The binder covered a largely hydrophobic helical face of a DUF3291 domain-containing protein from Parvicella tangerina, along with part of a neighbouring strand.

Target: MYVTVTYLRLKSPLKLFAFLKHVYHIMAQLRESDAKKYTTKGKFMNHYTVSLWPNEKSLKKFARSGAHQKAMKDISNIASEVKVYTYKSDTLPSWTKAKRLLNDNT

Starting three-helix minibinder: QVTMEELRRAERQFESEHDQAESLMNEIKAAALEEADDDDDEDEAEAKVLEALWSNPEFKKLMRRLLKAFRRYMYLQSQLQ

Predicted structure:
Amino acid sequence: MYVTVTYLRLKSPLKLFAFLKHVYHIMAQLRESDAKKYTTKGKFMNHYTVSLWPNEKSLKKFARSGAHQKAMKDISNIASEVKVYTYKSDTLPSWTKAKRLLNDNT
Amino acid sequence: QVTMEELRRAERQFESEHDQAESLMNEIKAAALEEADDDDDEDEAEAKVLEALWSNPEFKKLMRRLLKAFRRYMYLQSQLQ
Repeated sequence: MYVTVTYLRLKSPLKLFAFLKHVYHIMAQLRESDAKKYTTKGKFMNHYTVSLWPNEKSLKKFARSGAHQKAMKDISNIASEVKVYTYKSDTLPSWTKAKRLLNDNT
Repeated sequence: QVTMEELRRAERQFESEHDQAESLMNEIKAAALEEADDDDDEDEAEAKVLEALWSNPEFKKLMRRLLKAFRRYMYLQSQLQ
């Protein structure tokens, strides 16, 4: 299976409202997707997501459509930094490992 | 047990709180920018907007409600996973 780890830092506190609305719609898309498991962690300006996918095709289908696609088109308006790392694994990482993976590979 | 009915209620609550908070934010932002110096750069204007938002007790209350509604929605989504 494949794991994707994502980090996002907001440009300003004012972008929080647009961000929450994007996440609101993305969560609905995730629930309808082939994702096996997903969880998020965020504090104010800094937000992380980890998700587990049965194959790379399922991940690409999700990433390139719907609410996720709309959020990506708006990403330069809401985020000052975005980090993404994808690797083969059958389990989600701990948050400590997720942060290290992003730091080491992005 | 978490149900789809609970999730639909949380969705409506989040949308309502988000609309109210965004409306109030836009009102406070507009008023703060009307008072801003024309020579202010983007960072200076944003700082004035943030000060106006954080000094407004109604905005703070709406923000707490919005975040509570968002956390409830996220919790219900995770349980229906």

All structures and binding changes came from computer prediction, not measurement. Each mutant was built from, and compared with, the current lead, initially the starting design. All substitutions were in the binder.

## Mutant 1

p.Glu46Ala replaced a helix 2 residue that hydrogen-bonded to target Ser12 and touched Leu14, while p.Leu67Lys replaced one in helix 3 that grazed target Leu20. Relative to the current lead, the pair made a far poorer predicted binder. Ala46 had no steady contact, and Lys67 only brushed target Leu16. Lost packing or a charge beside hydrophobic residues could have been responsible.

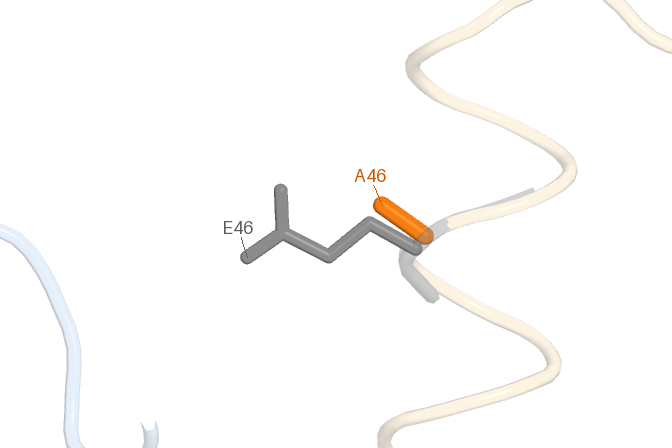
p.Glu46Ala, with the old binder overlaid on the new pose (old side chain gray, new orange) and no target residue (blue in close-ups) near enough to draw. Only one of the repeated predictions is pictured each time, with dashes for its possible hydrogen bonds; only those that persist from model to model count as bonds in the text.

## Mutant 2

p.Phe59Leu and p.Tyr73Asn removed two helix 3 rings: the first lay against target Phe17, the second against Tyr24 and Met27, hydrogen-bonding to the Tyr24 backbone. When both were introduced, predicted binding was greatly weakened. No reliable pose emerged, but smaller side chains plausibly covered this face less well.

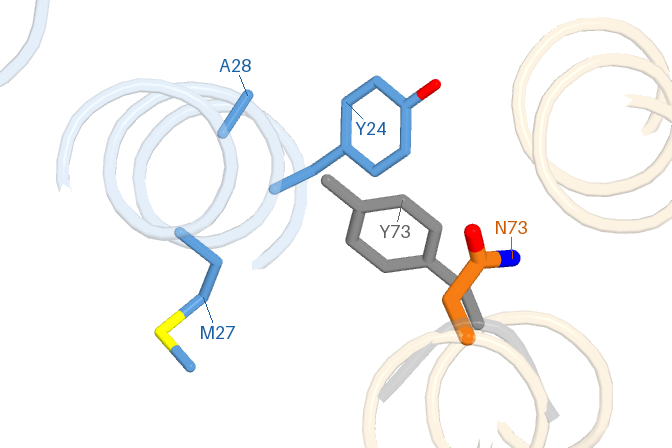
p.Tyr73Asn with target Tyr24, Met27 and Ala28.

## Mutant 3

p.Val49Ile altered a contact with target Leu14, and p.Phe70Leu one with Leu20 and Val23. Together they sharply weakened modelled binding. Both positions kept their partners and Leu70 added target Tyr24, but binder His18 and Phe59 lost interactions with target Phe17, suggesting that the helices had settled differently.

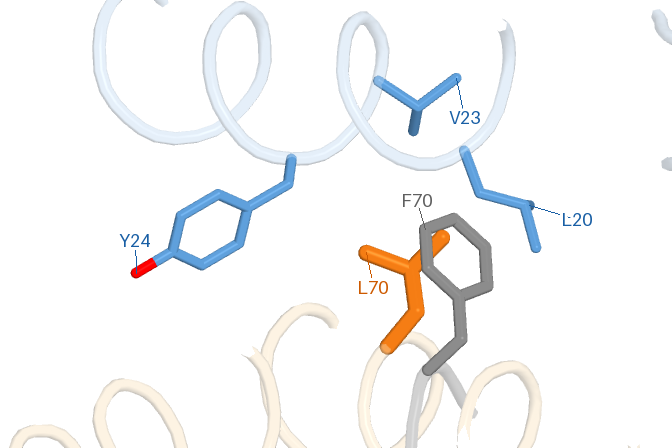
p.Phe70Leu with target Leu20, Val23 and Tyr24.

## Mutant 4

p.Phe14Met replaced a helix 1 ring resting on target Leu20 and Tyr24, and p.Leu50Val shortened a residue against Pro13 and Leu14. The pair merited a look because it severely impaired predicted binding. Val50 kept its partners, but Met14 reached only Tyr24, perhaps lacking the breadth to span both target residues.

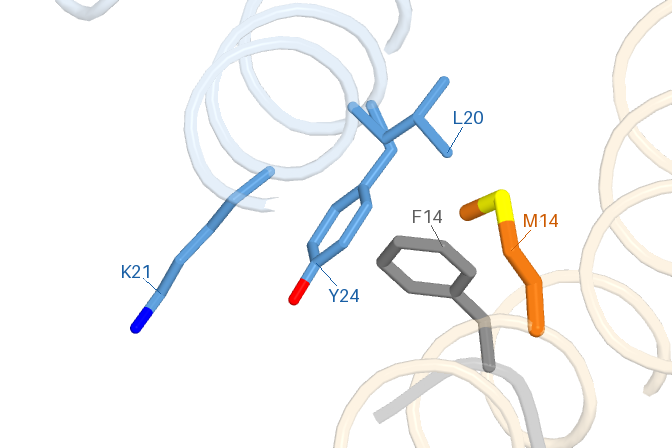
p.Phe14Met with target Leu20, Lys21 and Tyr24.

## Mutant 5

p.Arg8Leu changed a residue without steady target contact, and p.Ala21Val one against target Phe17. Predicted binding went down steeply. Leu8 stayed uninvolved and Val21 still met Phe17, but binder Phe59 lost that ring. The branched valine may have crowded the site.

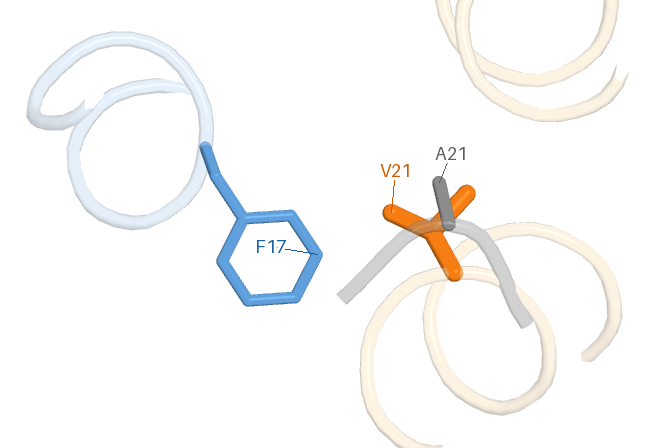
p.Ala21Val with target Phe17.

## Mutant 6

p.Glu15Arg reversed the charge of a residue hydrogen-bonded to target Tyr24, while p.Leu50Gln made the contact with Pro13 and Leu14 polar. What they produced was much weaker predicted binding, with no trustworthy pose. Losing either a hydrogen-bond acceptor or a hydrophobic contact might have accounted for it.

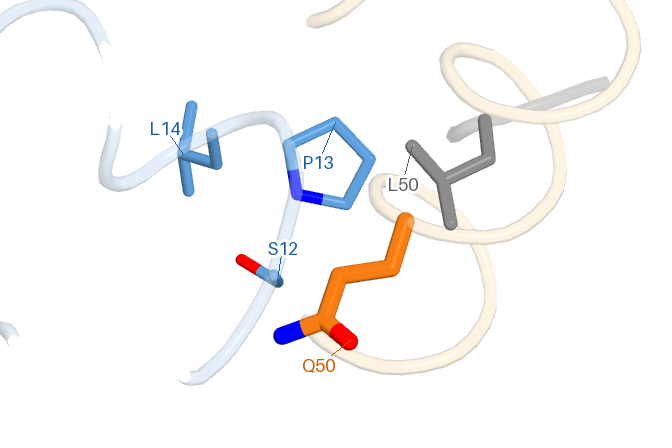
p.Leu50Gln with target Ser12, Pro13 and Leu14.

## Mutant 7

p.Glu51Ala in helix 2 and p.Ser78Glu in helix 3 changed residues without steady target contacts. Relative to the current lead, they made a better predicted binder, which became the new lead. Ala51 stayed uninvolved, while Glu78 hydrogen-bonded to target Thr39. Its longer reach toward the strand probably helped, although alanine could also have stabilised helix 2.

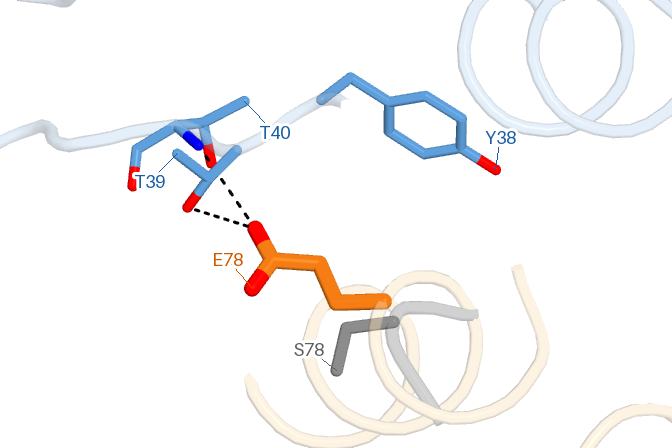
p.Ser78Glu with target Tyr38, Thr39 and Thr40.

## Mutant 8

p.Glu15Asp shortened the hydrogen-bond partner of target Tyr24, and p.Gln77Val replaced a residue against Met27. With both introduced, modelled binding was weakened. Asp15 kept its bond and Val77 added target Arg31 and Tyr38, but binder Leu80 lost a backbone hydrogen bond to Arg31. These contacts offered no clear explanation.

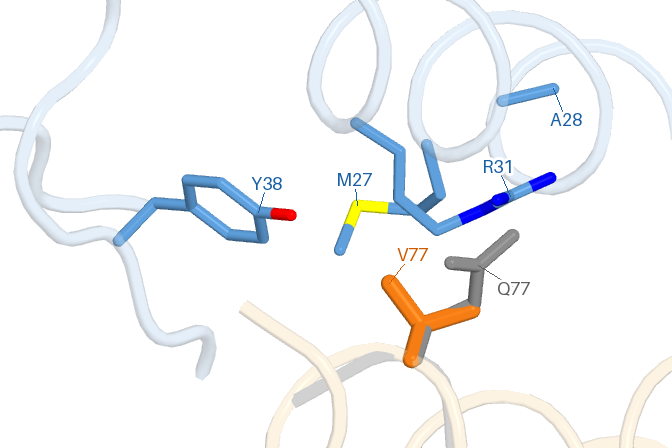
p.Gln77Val with target Met27, Ala28, Arg31 and Tyr38.

## Mutant 9

p.Val49Phe enlarged a contact with target Leu14, and p.Gln81Glu charged the terminal residue, which touched target Tyr38 and hydrogen-bonded to its backbone. The pair greatly weakened predicted binding and left the pose uncertain. The ring may have been too bulky, or the lost amide may have mattered as a donor.

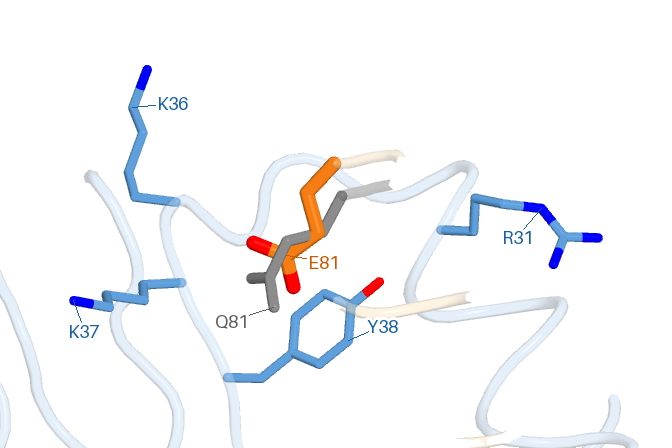
p.Gln81Glu with target Arg31, Lys36, Lys37 and Tyr38.

## Mutant 10

p.Met4Glu, at a contact with target Arg31, accompanied p.Gln77Val, beside Met27. The combination was informative because it barely moved predicted binding. Glu4 formed a salt bridge with Arg31, which Val77 also touched. This cast suspicion on Asp15 in mutant 8, unless the salt bridge offset a cost of valine.

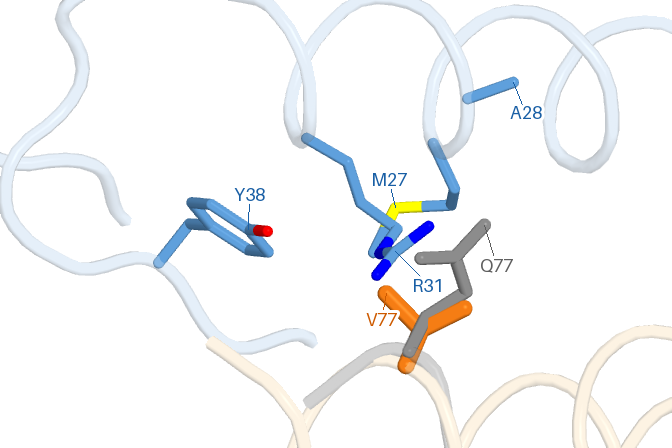
p.Gln77Val with target Met27, Ala28, Arg31 and Tyr38.

## Mutant 11

p.Glu11Met and p.Met63Phe changed residues lying against target Tyr24 and Phe17, respectively. Predicted binding went up, and this mutant became the current lead. Met11 kept Tyr24 and gained a backbone hydrogen bond with it, while Phe63 covered both Leu16 and Phe17. Better hydrophobic coverage was the likely reason, though neither substitution was tested alone.

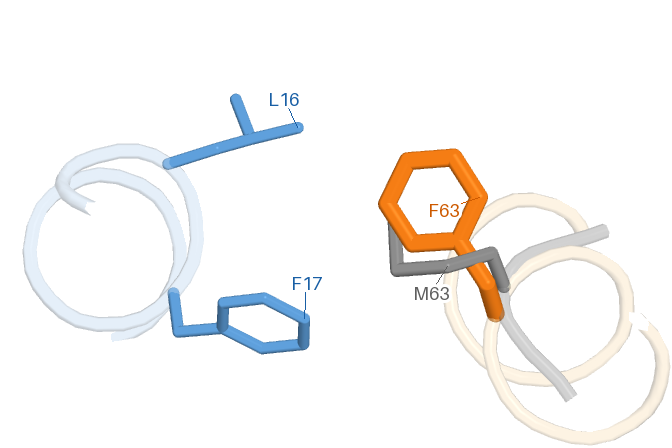
p.Met63Phe with target Leu16 and Phe17.

## Mutant 12

p.His18Tyr replaced a residue that touched target Phe17 and Lys21 and hydrogen-bonded to the Phe17 backbone; p.Met25Phe replaced another Phe17 neighbour. They produced essentially unaltered predicted binding, so the lead was retained. Tyr18 preserved the histidine's interactions and Phe25 added target Leu14. Apparently these positions had room for larger rings without needing them.

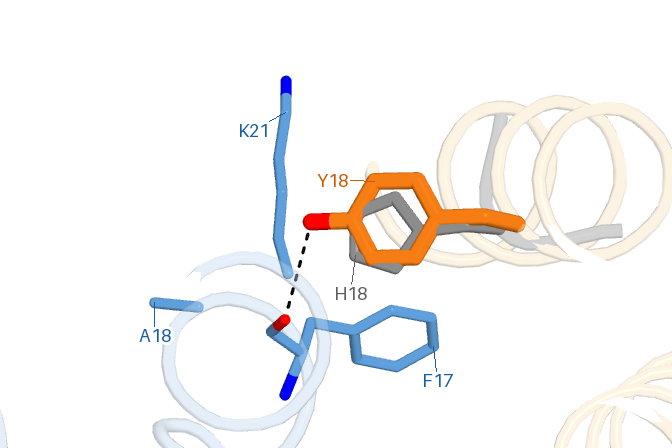
p.His18Tyr with target Phe17, Ala18 and Lys21.

## Mutant 13

p.His18Tyr, beside target Phe17 and Lys21, was next paired with p.Glu46Asp, which shortened the residue touching Ser12 and Leu14. The result was a binder predicted to be equivalent to the current lead. Tyr18 behaved as before, while Asp46 kept Leu14 but lost the Ser12 hydrogen bond. That bond therefore seemed dispensable, and unlikely to explain mutant 1 alone.

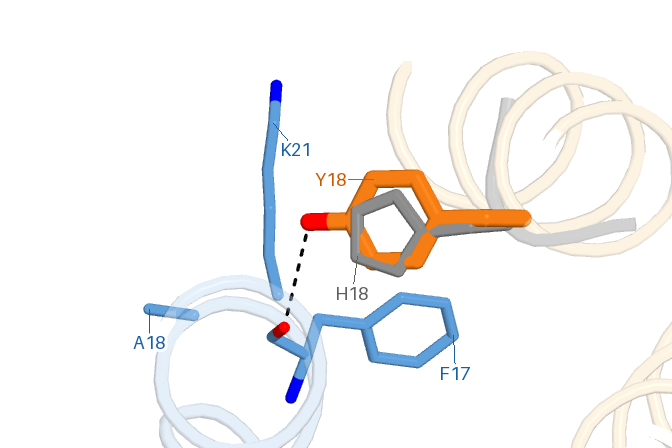
p.His18Tyr with target Phe17, Ala18 and Lys21.

## Mutant 14

p.Met4Ala trimmed a contact with target Arg31, and p.Leu53Asp replaced a helix 2 residue that skimmed Leu14. When they were introduced, predicted binding was greatly weakened. Neither new residue held a steady contact, and binder Glu46 lost target Leu14. Aspartate, a poor helix former, may have unsettled helix 2, though the lost Arg31 contact could also have counted.

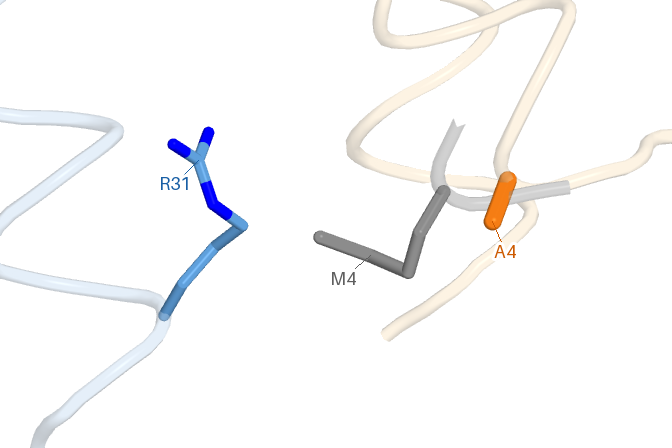
p.Met4Ala with target Arg31.

## Mutant 15

p.Glu58Arg and p.Lys61Arg changed helix 3 residues with no steady target contact. They left modelled binding about the same. Neither arginine engaged the target, which probably explained why even a charge reversal was tolerated.

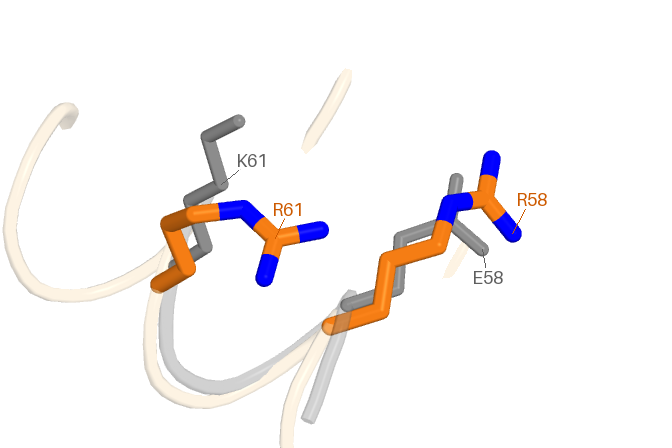
p.Glu58Arg and p.Lys61Arg, with no target residue near enough to draw.

## Mutant 16

p.Asp19Gln changed a non-contacting residue, while p.Glu78Leu replaced one that, in the current lead, touched target Thr39 and hydrogen-bonded to Thr40. The pair deserved attention because it hardly shifted predicted binding. Gln19 stayed uninvolved, and Leu78 settled against target Met27 and Tyr38. Hydrophobic packing apparently compensated for the lost hydrogen bonds.

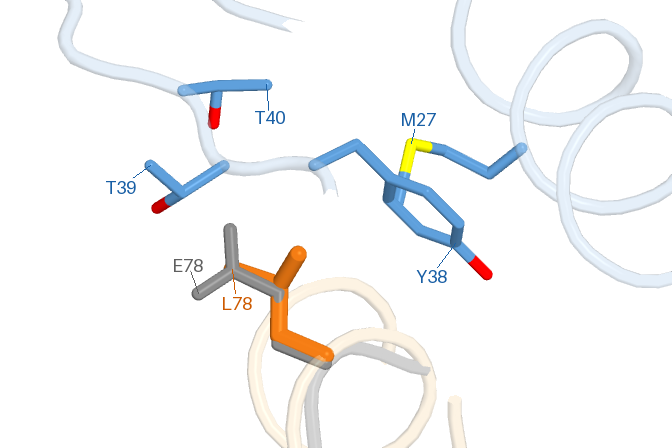
p.Glu78Leu with target Met27, Tyr38, Thr39 and Thr40.

## Mutant 17

p.Phe14Arg replaced the ring spanning target Leu20, Lys21 and Tyr24, and p.Leu67Thr a marginal Leu20 contact. Predicted binding went down. Arg14 kept only Tyr24, Thr67 had no steady contact, and binder Met11 and Glu15 lost their hydrogen bonds to Tyr24. As in mutant 4, removing the ring probably left Leu20 less well covered.

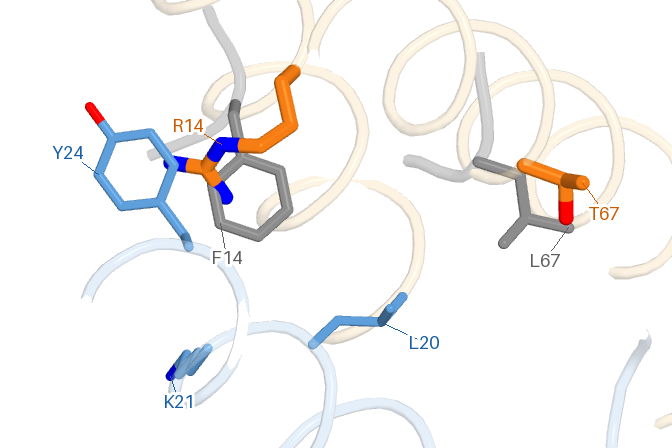
p.Phe14Arg and p.Leu67Thr with target Leu20, Lys21 and Tyr24.

## What the target favored

The best design was mutant 11, carrying p.Glu11Met, p.Glu51Ala, p.Met63Phe and p.Ser78Glu. It was predicted to bind better than the start, with a confidently modelled interface.

Final binder: QVTMEELRRAMRQFESEHDQAESLMNEIKAAALEEADDDDDEDEAEAKVLAALWSNPEFKKLFRRLLKAFRRYMYLQEQLQ

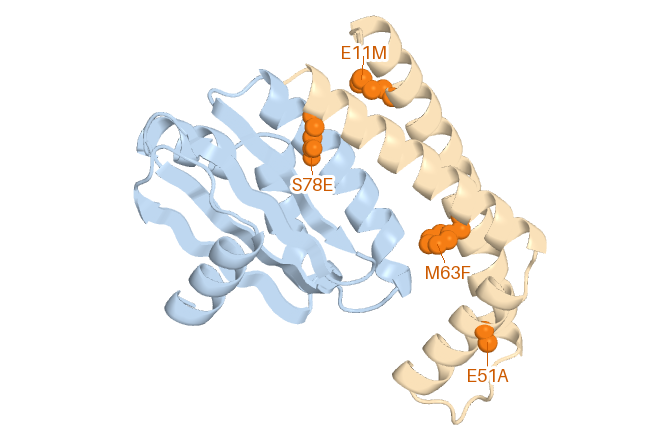
The final complex, with the target pale blue, the binder pale orange and side chains differing from the start as orange spheres.

The predictions favored broad hydrophobic coverage of the target helix: binder Phe59, Phe63 and Leu66 around target Phe17; Phe14 and Phe70 over Leu20; Met11 and Tyr73 against Tyr24; and Val49 and Leu50 beside Leu14. At the margins, they favored binder Glu15 and Gln81 as hydrogen-bond partners, histidine or tyrosine at 18, an acid at 46, and glutamate or leucine reaching the strand from 78.

Because substitutions came in pairs, individual blame remained uncertain. Still, the predictions argued against removing the binder's rings at 14, 59, 70 and 73, enlarging Ala21 or Val49, and placing polar side chains at 50, 53 or 67.